# Mutating a nanobody against a DUF882 domain-containing protein

The target is a DUF882 domain-containing protein from a marine sediment metagenome.

Target sequence: MTEEQYKGLSNFGWNERDIKGRLLRDQIDRISNHFIKRLDLAITDAKQYHGRREGQFIVYDFTLDRHNPDGYHPRGRAADGAFRGLGFLESYIIIDRWRLGGFGIYPHTQPDRIIHIDNRGSFRASRWVRTKTEYKYDPIFFYEQLVFNRLLSD

Starting nanobody, numbered sequentially along the chain: QVQLQESGGGLVQAGGSLRLSCTTSGLTSSIKVISWFRQAPGEEREFVGAIDLPLGDPDYADSVKGRFTISRDNAKNTFYLQMNSLKTEDTAVYYCAAFGLDWNTYVPPEFYWGQGTQVTVSS

Structure prediction before any mutation:
């Protein structure tokens, strides 16, 4: 994406940093404009769902970590992070509404409730739970973990 | 009230080693990451590496992988940056930083920065 496109985002400031302190604007040339614009709209939706003070998306990674084997992060089509004030179920409802194709939850990262979001095509849509050791794609287990981890939140 | 103080900087020959320390006080459970950054004159701060709390998993910039190691001494509330095989391009002021996030407040995420320590690598 371009600098002008980045400055047009509603929920990512020019000095926005990820959780490690890395500047998001230094990744502009690697971030997909289509992906981040849809994520930006999802963040606006999240903020309206809980009021303007909650629903901010805290970035853990866009393009810089090497922990994802599916390759969407290096292409700027994925983000890891968490919606502030939202549990896994609430985050899923918002992300699914915006038809972002990939959605993974990472319950072993409690209390942070880290999720993965990507824009894979709708025929490639995928939902998973990342345990400490493996990926689990069982839909019943996925929905159980959405609800269980919501109930564990204070 | 989170405070960070770097130490251990100095002059070292290329190929040499140096260990920086980051002494911390006032860390709360909302602190998720301790990071190391560096800044050469006229440049912006560059990410060097980070250690995730409480899991202790380190991560490094590509330019320092295999040469630099982050470690922690919980008894001393101190984080270390061990720098080996130093190059002249490693010359910079090195900063440690803490990332604070409270999941239950509307306060924006904050970074707490140390004052920095100078590292000079001579050829």
């Amino acid at each position: 994406m371009t600098e002008e496109q980045y400055k047009g985002l509603s929920n990512f400031g020019w000095n926005e940093r990820d959780i490690k302190g890395r500047l998001l604007r230094d990744q502009i040339d690697r971030i997909s404009n289509h992906f981040i614009k849809r994520l930006d709209l999802a963040i606006t939706d999240a903020k309206q769902y809980h009021g303007r003070r909650e629903g901010q998306f805290i970035v853990y990674d866009f393009t810089l970590d090497r922990h994802n084997p599916d390759g969407y992060h290096p292409r700027g089509r994925a983000a890891d992070g968490a919606f502030r004030g939202l549990g896994f179920l609430e985050s899923y409802i918002i992300i699914d509404r915006w038809r972002l194709g990939g959605f993974g939850i990472y319950p072993h990262t409690q209390p942070d409730r880290i999720i993965h979001i990507d824009n894979r095509g709708s025929f490639r849509a995928s939902r998973w739970v990342r345990t400490k050791t493996e990926y689990k794609y069982d839909p019943i287990f996925f929905y159980e973990q959405l609800v269980f981890n919501r109930l564990l939140s204070d | 009230q989170v405070q960070l103080q770097e130490s251990g900087g100095g002059l070292v020959q290329a190929g040499g080693s140096l260990r920086l320390s980051c002494t911390t006080s006032g860390l709360t459970s909302s602190i998720k990451v301790i990071s190391w950054f560096r800044q050469a004159p006229g440049e912006e701060r560059e990410f060097v590496g980070a250690i995730d709390l409480p899991l202790g998993d380190p991560d490094y910039a590509d330019s320092v992988k295999g040469r630099f190691t982050i470690s922690r001494d919980n008894a001393k509330n101190t984080f270390y940056l061990q720098m080996n095989s130093l190059k002249t391009e490693d010359t910079a002021v090195y900063y440690c930083a803490a990332f604070g996030l409270d999941w239950n407040t509307y306060v924006p995420p904050e970074f707490y920065w140390g004052q920095g320590t100078q590292v000079t690598v001579s050829s």

All structures and binding effects described here are inferred by computation rather than measured.

## Y106F + P109E

Y106F + P109E is predicted to weaken binding relative to the starting design, our first template. In the binder's CDR3, Tyr106 lies against target Arg53 and Glu54 and hydrogen-bonds to the latter, while Pro109 grazes the target. Phenylalanine lacks the hydroxyl and glutamate loosens the backbone, so either could be costly. The variant cannot be placed reliably on the target.

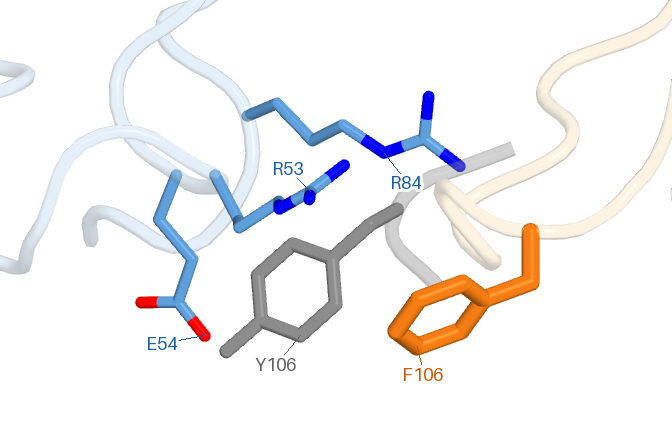
Y106F overlaid on the template's pose near target Arg53, Glu54 and Arg84, with the old side chain gray, the new one orange and target residues blue. Only one of the repeated predictions is pictured each time, with dashes for its possible hydrogen bonds; the discussion ignores those that don't recur across predictions.

## L101E + D102L + W103Y

The CDR3 variant L101E + D102L + W103Y ranks lower than the template. Binder Leu101 and Trp103 originally cover target Ile58, Trp103 also hydrogen-bonds to target Asp112, and the backbone of binder Asp102 bonds to target Arg84. A charge beside nonpolar Ile58 is plausibly unfavorable, but the new contacts are too uncertain to tell.

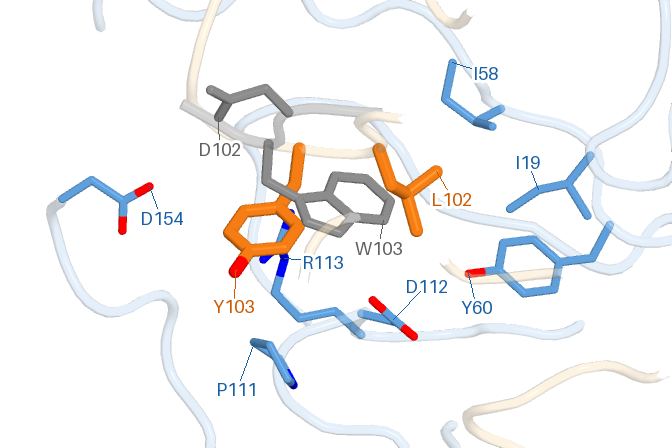
W103Y and D102L, with target residues including Ile58, Tyr60 and Asp112.

## F99L + F111V

F99L + F111V is expected to reduce affinity. In the template, these two CDR3 rings meet a target loop, Phe99 at Ile19 and Phe111 at Lys20 and Gly21. Smaller side chains probably cover that loop less well, although no dependable pose emerges.

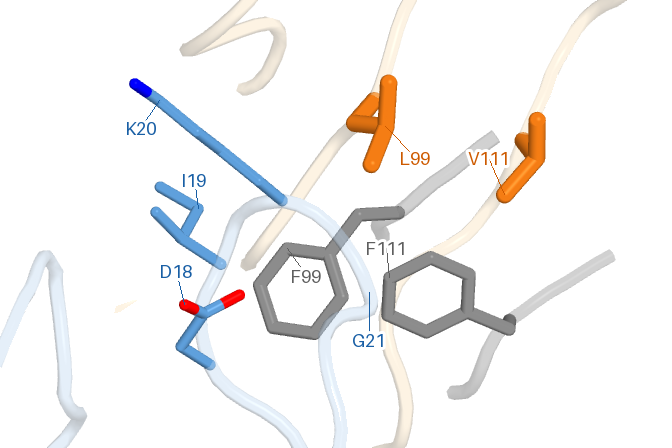
F99L and F111V beside target Asp18, Ile19, Lys20 and Gly21.

## S35L + F99I + L101N

With S35L + F99I + L101N, the nanobody is a poorer predicted binder. Leucine cannot keep the hydrogen bond from CDR1 Ser35 to the backbone of target Lys20. The other mutations remove a ring beside target Ile19 and put a polar amide beside target Ile58. Any of these could matter, and the variant's placement is unresolved.

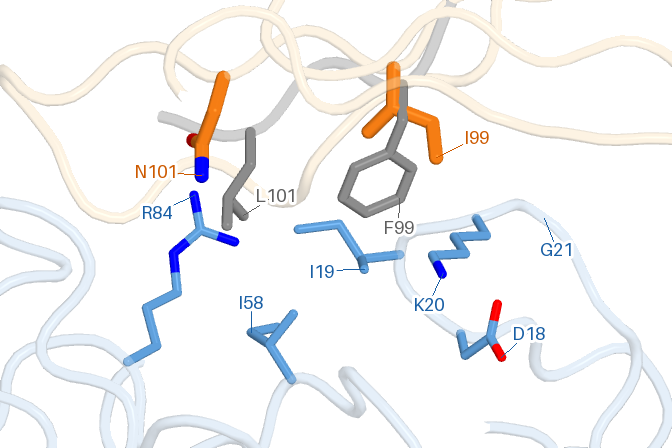
F99I and L101N overlaid on the template's pose, with target residues including Ile19, Ile58 and Arg84.

## V33A + I34V + P54A

V33A + I34V + P54A ranks higher and becomes the template. In CDR1, Ala33 keeps valine's contact with target Ile19 but gives up Lys20, and position 34 has no stable contact before or after. In CDR2, Ala54 reaches target Thr109 and Asp112, where proline had no lasting contact.

Binder Leu55 also gains target Ile114, binder Asp57 hydrogen-bonds to target His67, and binder Phe111 reaches target Ile19. Removing proline may let CDR2 settle closer, though its effect is not isolated.

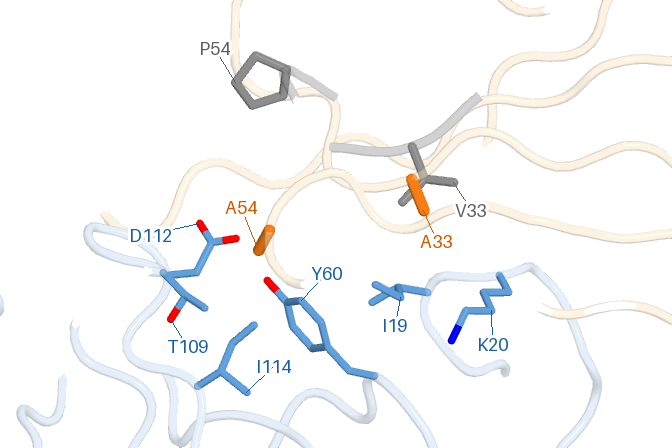
V33A and P54A, with target residues including Ile19, Lys20, Thr109 and Asp112.

## S35A + D102Q

By the model, S35A + D102Q is much less likely to bind. Alanine removes the binder hydroxyl that bonds to the backbone of target Lys20. Binder position 102 reaches target Arg84 through its backbone, which glutamine could in principle still do. Suspicion thus falls on S35A, but without a trustworthy pose or a single mutation this remains an inference.

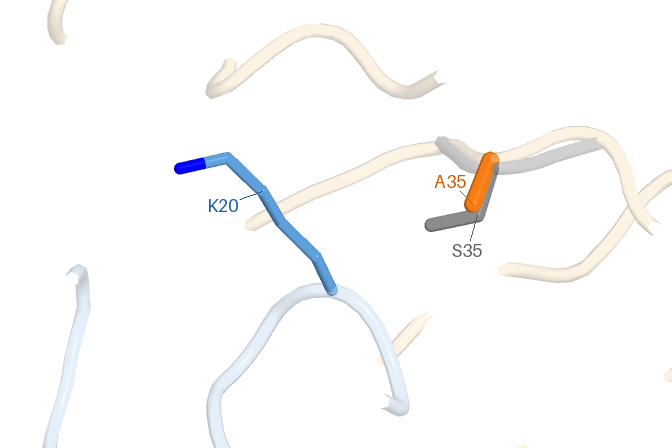
S35A overlaid on the template's pose beside target Lys20.

## D52V + P58I

D52V + P58I is predicted to strengthen binding, and both CDR2 mutations are carried forward. Binder Asp52 only brushes target Ile19 and Lys20, whereas Val52 rests against Lys20 and Tyr60. Valine plausibly suits the lysine's hydrocarbon stem and the tyrosine ring, and it is easier to bury than a carboxylate.

Binder position 58 has no persistent contact in either form. Elsewhere, binder Trp103 gains target Pro111, and the bond to target His67 disappears.

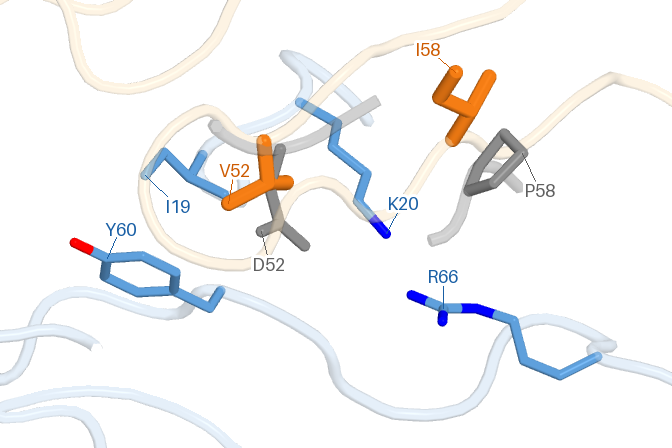
D52V and P58I, with target Ile19, Lys20, Tyr60 and Arg66.

## D102S + W103S + E110K

D102S + W103S + E110K is expected to enhance affinity and becomes the template. Binder Ser102 retains the backbone bond to target Arg84, and binder position 110 still makes no stable contact. Ser103 gives up all of the tryptophan's contacts, with target Ile58, Ala82, Arg84, Pro111 and Asp112.

In exchange, binder Asn104 gains a backbone bond to target Arg84, and binder Thr105 leans on target Arg53 and hydrogen-bonds to Glu54. CDR3 may sit better without the bulky ring, which suggests that a residue with many contacts can still be dispensable.

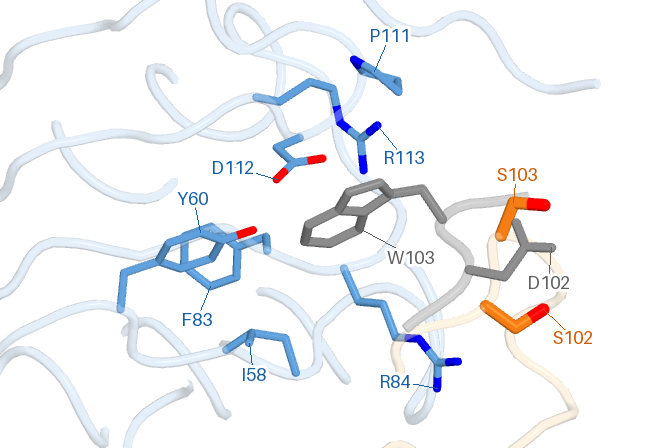
W103S and D102S, with target residues including Ile58, Arg84, Pro111 and Asp112.

## A54P + S102G + T105V

A54P + S102G + T105V ranks far lower than this template. Restoring the binder's proline forfeits its position's contacts with target Thr109 and Asp112, and neighboring Val52 and Leu55 lose contacts too. Binder Gly102 and Val105 only skim the target, without the former hydrogen bonds to its Arg84 and Glu54. Both loops appear to loosen, and gains elsewhere, including a backbone bond from binder Leu101 to target Arg84, do not compensate.

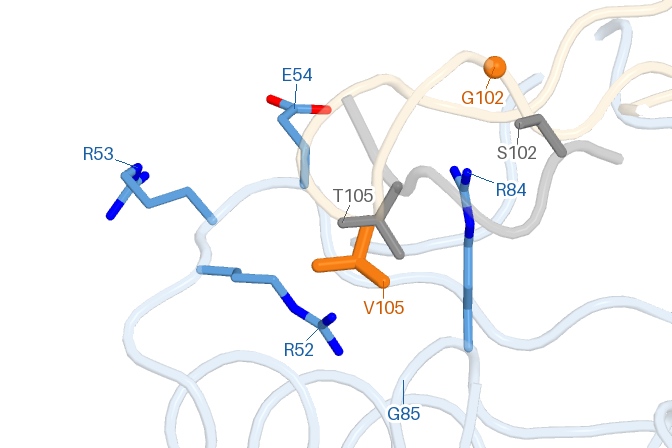
T105V and S102G, with target residues including Arg53, Glu54 and Arg84.

## A50W + V52Y + N104W

A50W + V52Y + N104W gives a much poorer predicted binder. Trp50 adds target Ile19 to its Lys20 contact, Tyr52 keeps target Tyr60 while trading Lys20 for Ile114 and a bond to Asp112, and Trp104 retains the backbone bond to target Arg84.

However, binder Lys32, Ala33 and Ala54 lose their packing against target Asp112, Ile19 and Thr109, respectively. The large rings may make their own contacts at the cost of displacing their neighbors.

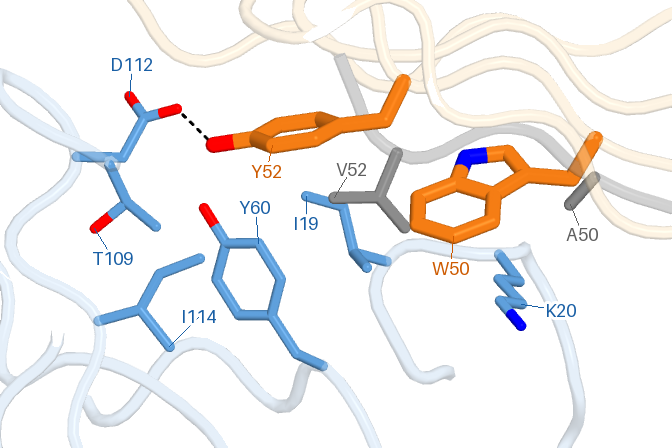
V52Y and A50W, with target residues including Ile19, Lys20, Tyr60 and Asp112.

## A50T + T105V + F111L

Binding is predicted to weaken with A50T + T105V + F111L. Binder Thr50 still meets target Lys20. Binder Val105 preserves threonine's shape, packing and backbone bond, but has no hydroxyl for target Glu54. Binder Leu111 touches only target Gly21, where phenylalanine also spanned Arg17, Ile19 and Lys20. These losses may all contribute, as may the separation of binder Ala54 from target Thr109.

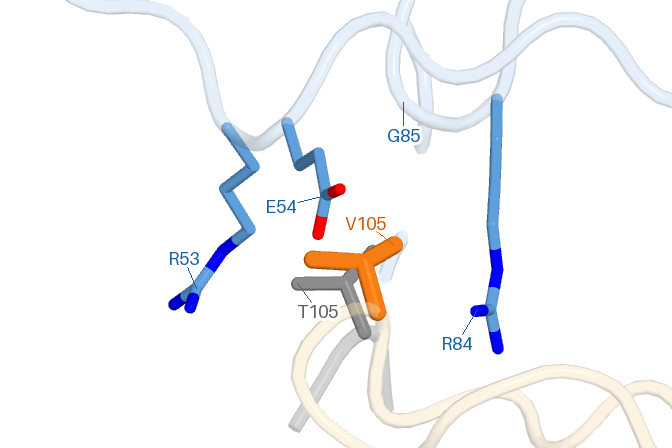
T105V beside target Arg53, Glu54, Arg84 and Gly85.

## S35H + S102Q + F111Y

S35H + S102Q + F111Y is expected to reduce affinity sharply. Binder His35 touches target Lys20 but loses serine's hydrogen bond, while binder Gln102 keeps the backbone bond to target Arg84. Binder Tyr111 bonds to the backbone of target Arg17 and Asp18, yet leaves Ile19 and Lys20.

Binder Thr105 also loses target Arg53 and Glu54, and binder Ala54 loses target Thr109. The new hydrogen bonds apparently cannot repay a poorer overall fit.

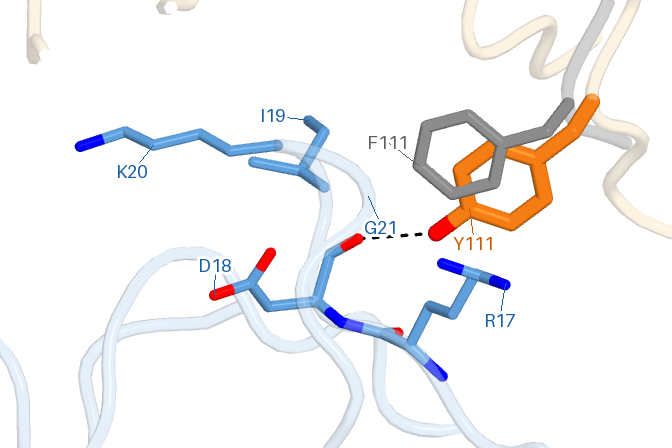
F111Y beside the target stretch from Arg17 to Gly21.

## A33M + V52W + P109E

The model finds A33M + V52W + P109E far less likely to bind. In the template, compact Ala33 and Val52 fit against target Ile19, Lys20 and Tyr60, and binder Pro109 rests on target Gln56 and Arg84. Crowding and the loss of proline's rigidity are reasonable explanations, but there is no reliable pose to check them against.

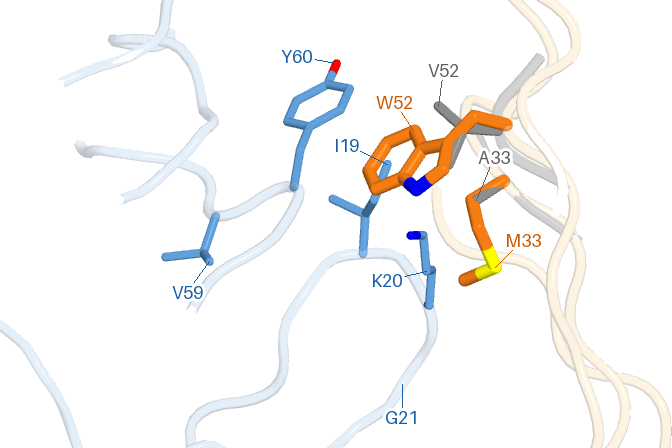
V52W and A33M overlaid on the template's pose, with target residues including Ile19, Lys20 and Tyr60.

## K32G + S102T + P108T

K32G + S102T + P108T is predicted to weaken binding greatly. Glycine removes the salt bridge from CDR1 Lys32 to target Asp112, and binder Thr102 loses the backbone bond to target Arg84. Binder position 108 stays marginal to the interface. Binder Leu101 and Thr105 also stop packing against target Arg84, and the bond to target Glu54 breaks, so the damage probably extends beyond the salt bridge.

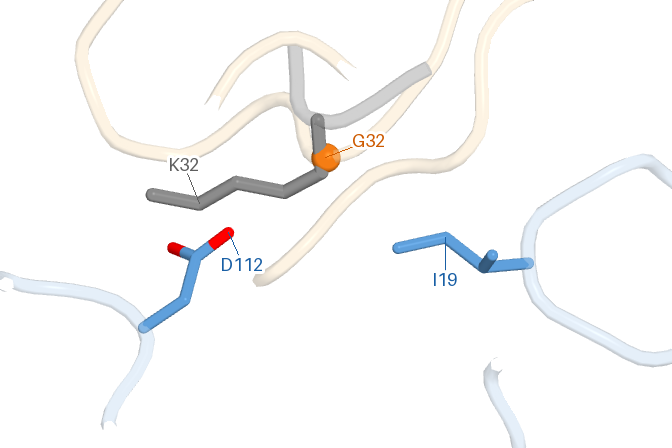
K32G near target Ile19 and Asp112.

## S35W + T105D + P109Y

S35W + T105D + P109Y ranks far below the template. Tryptophan replaces the small serine bonded to target Lys20, aspartate puts a negative charge where threonine bonded to acidic target Glu54, and tyrosine replaces the proline against target Gln56 and Arg84. Crowding and repulsion are plausible, though the model settles on no convincing arrangement.

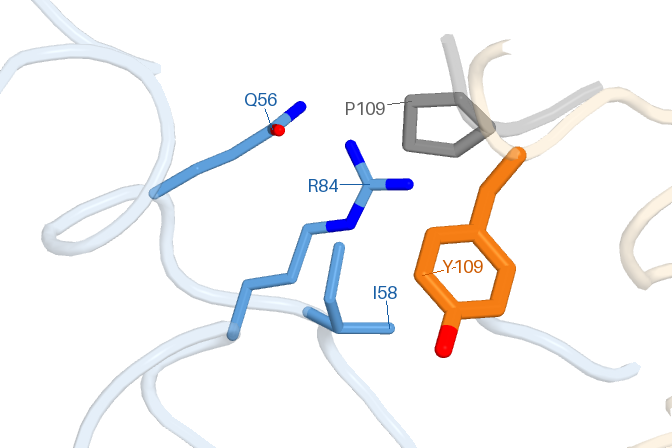
P109Y overlaid on the template's pose near target Gln56, Ile58 and Arg84.

## K32N + V52Q + N104V

K32N + V52Q + N104V is a far poorer predicted binder. Neutral asparagine cannot keep the salt bridge to target Asp112, and glutamine brings polarity where valine met target Lys20 and Tyr60. Branched valine at binder position 104 might disturb the backbone that bonds to target Arg84. The complex is too uncertain to separate these possibilities.

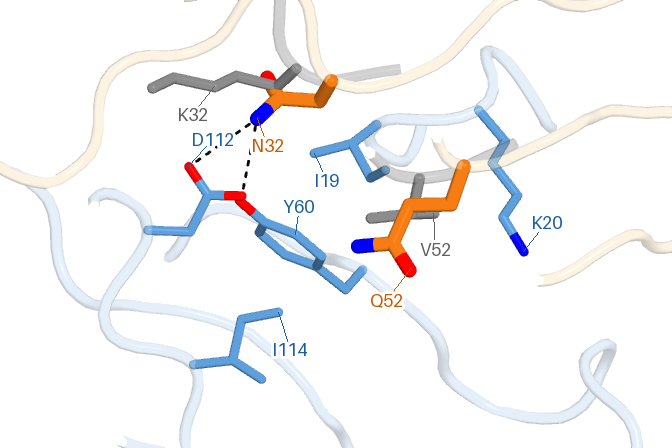
V52Q and K32N, with target residues including Lys20, Tyr60 and Asp112.

## V33A + I34V + D52V + P54A + P58I + D102S + W103S + E110K

The best design carries these mutations and ranks far higher than the starting nanobody. Its interface is predicted with moderate confidence.

Final sequence: QVQLQESGGGLVQAGGSLRLSCTTSGLTSSIKAVSWFRQAPGEEREFVGAIVLALGDIDYADSVKGRFTISRDNAKNTFYLQMNSLKTEDTAVYYCAAFGLSSNTYVPPKFYWGQGTQVTVSS

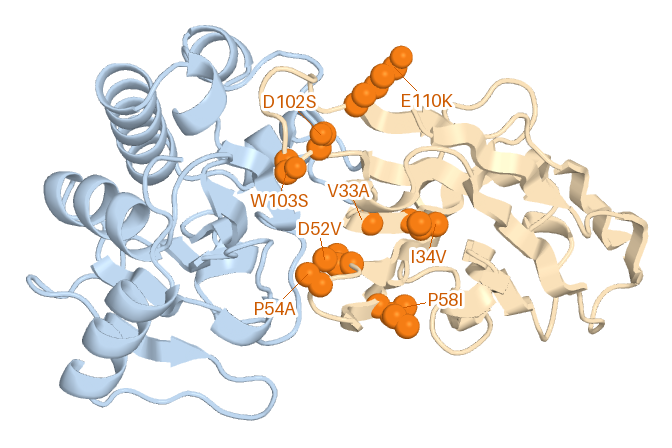
The final complex, with the target pale blue, the binder pale orange and the side chains that differ from the start as orange spheres.

## What the predictions favor

Because every variant combines mutations, preferences at single positions are inferences. Around the target loop from Arg17 to Arg22, the predictions favor binder phenylalanines at 99 and 111, small residues at 33 and 50, and Ser35 for its hydrogen bond. Every variant that replaces this serine ranks lower. Binder Phe37, Phe47 and Asp59 also contact the loop, but are untested.

Near target Tyr60, Thr109 and Asp112, the favored binder has compact, nonpolar Val52 and Ala54, with positively charged Lys32 supplying a salt bridge. Along target Arg84, it offers nonpolar Leu101 and Pro109 and backbone hydrogen bonds from positions 102, 104, 105 and 107, while its Thr105 hydroxyl serves target Glu54.

The predictions argue against bulk at binder positions 33, 35, 50 and 52, proline at 54, smaller side chains at 99 and 111, and loss of the Lys32 charge or Thr105 hydroxyl. Overall, they favor side chains that let the three binding loops fit together over large ones that add contacts locally.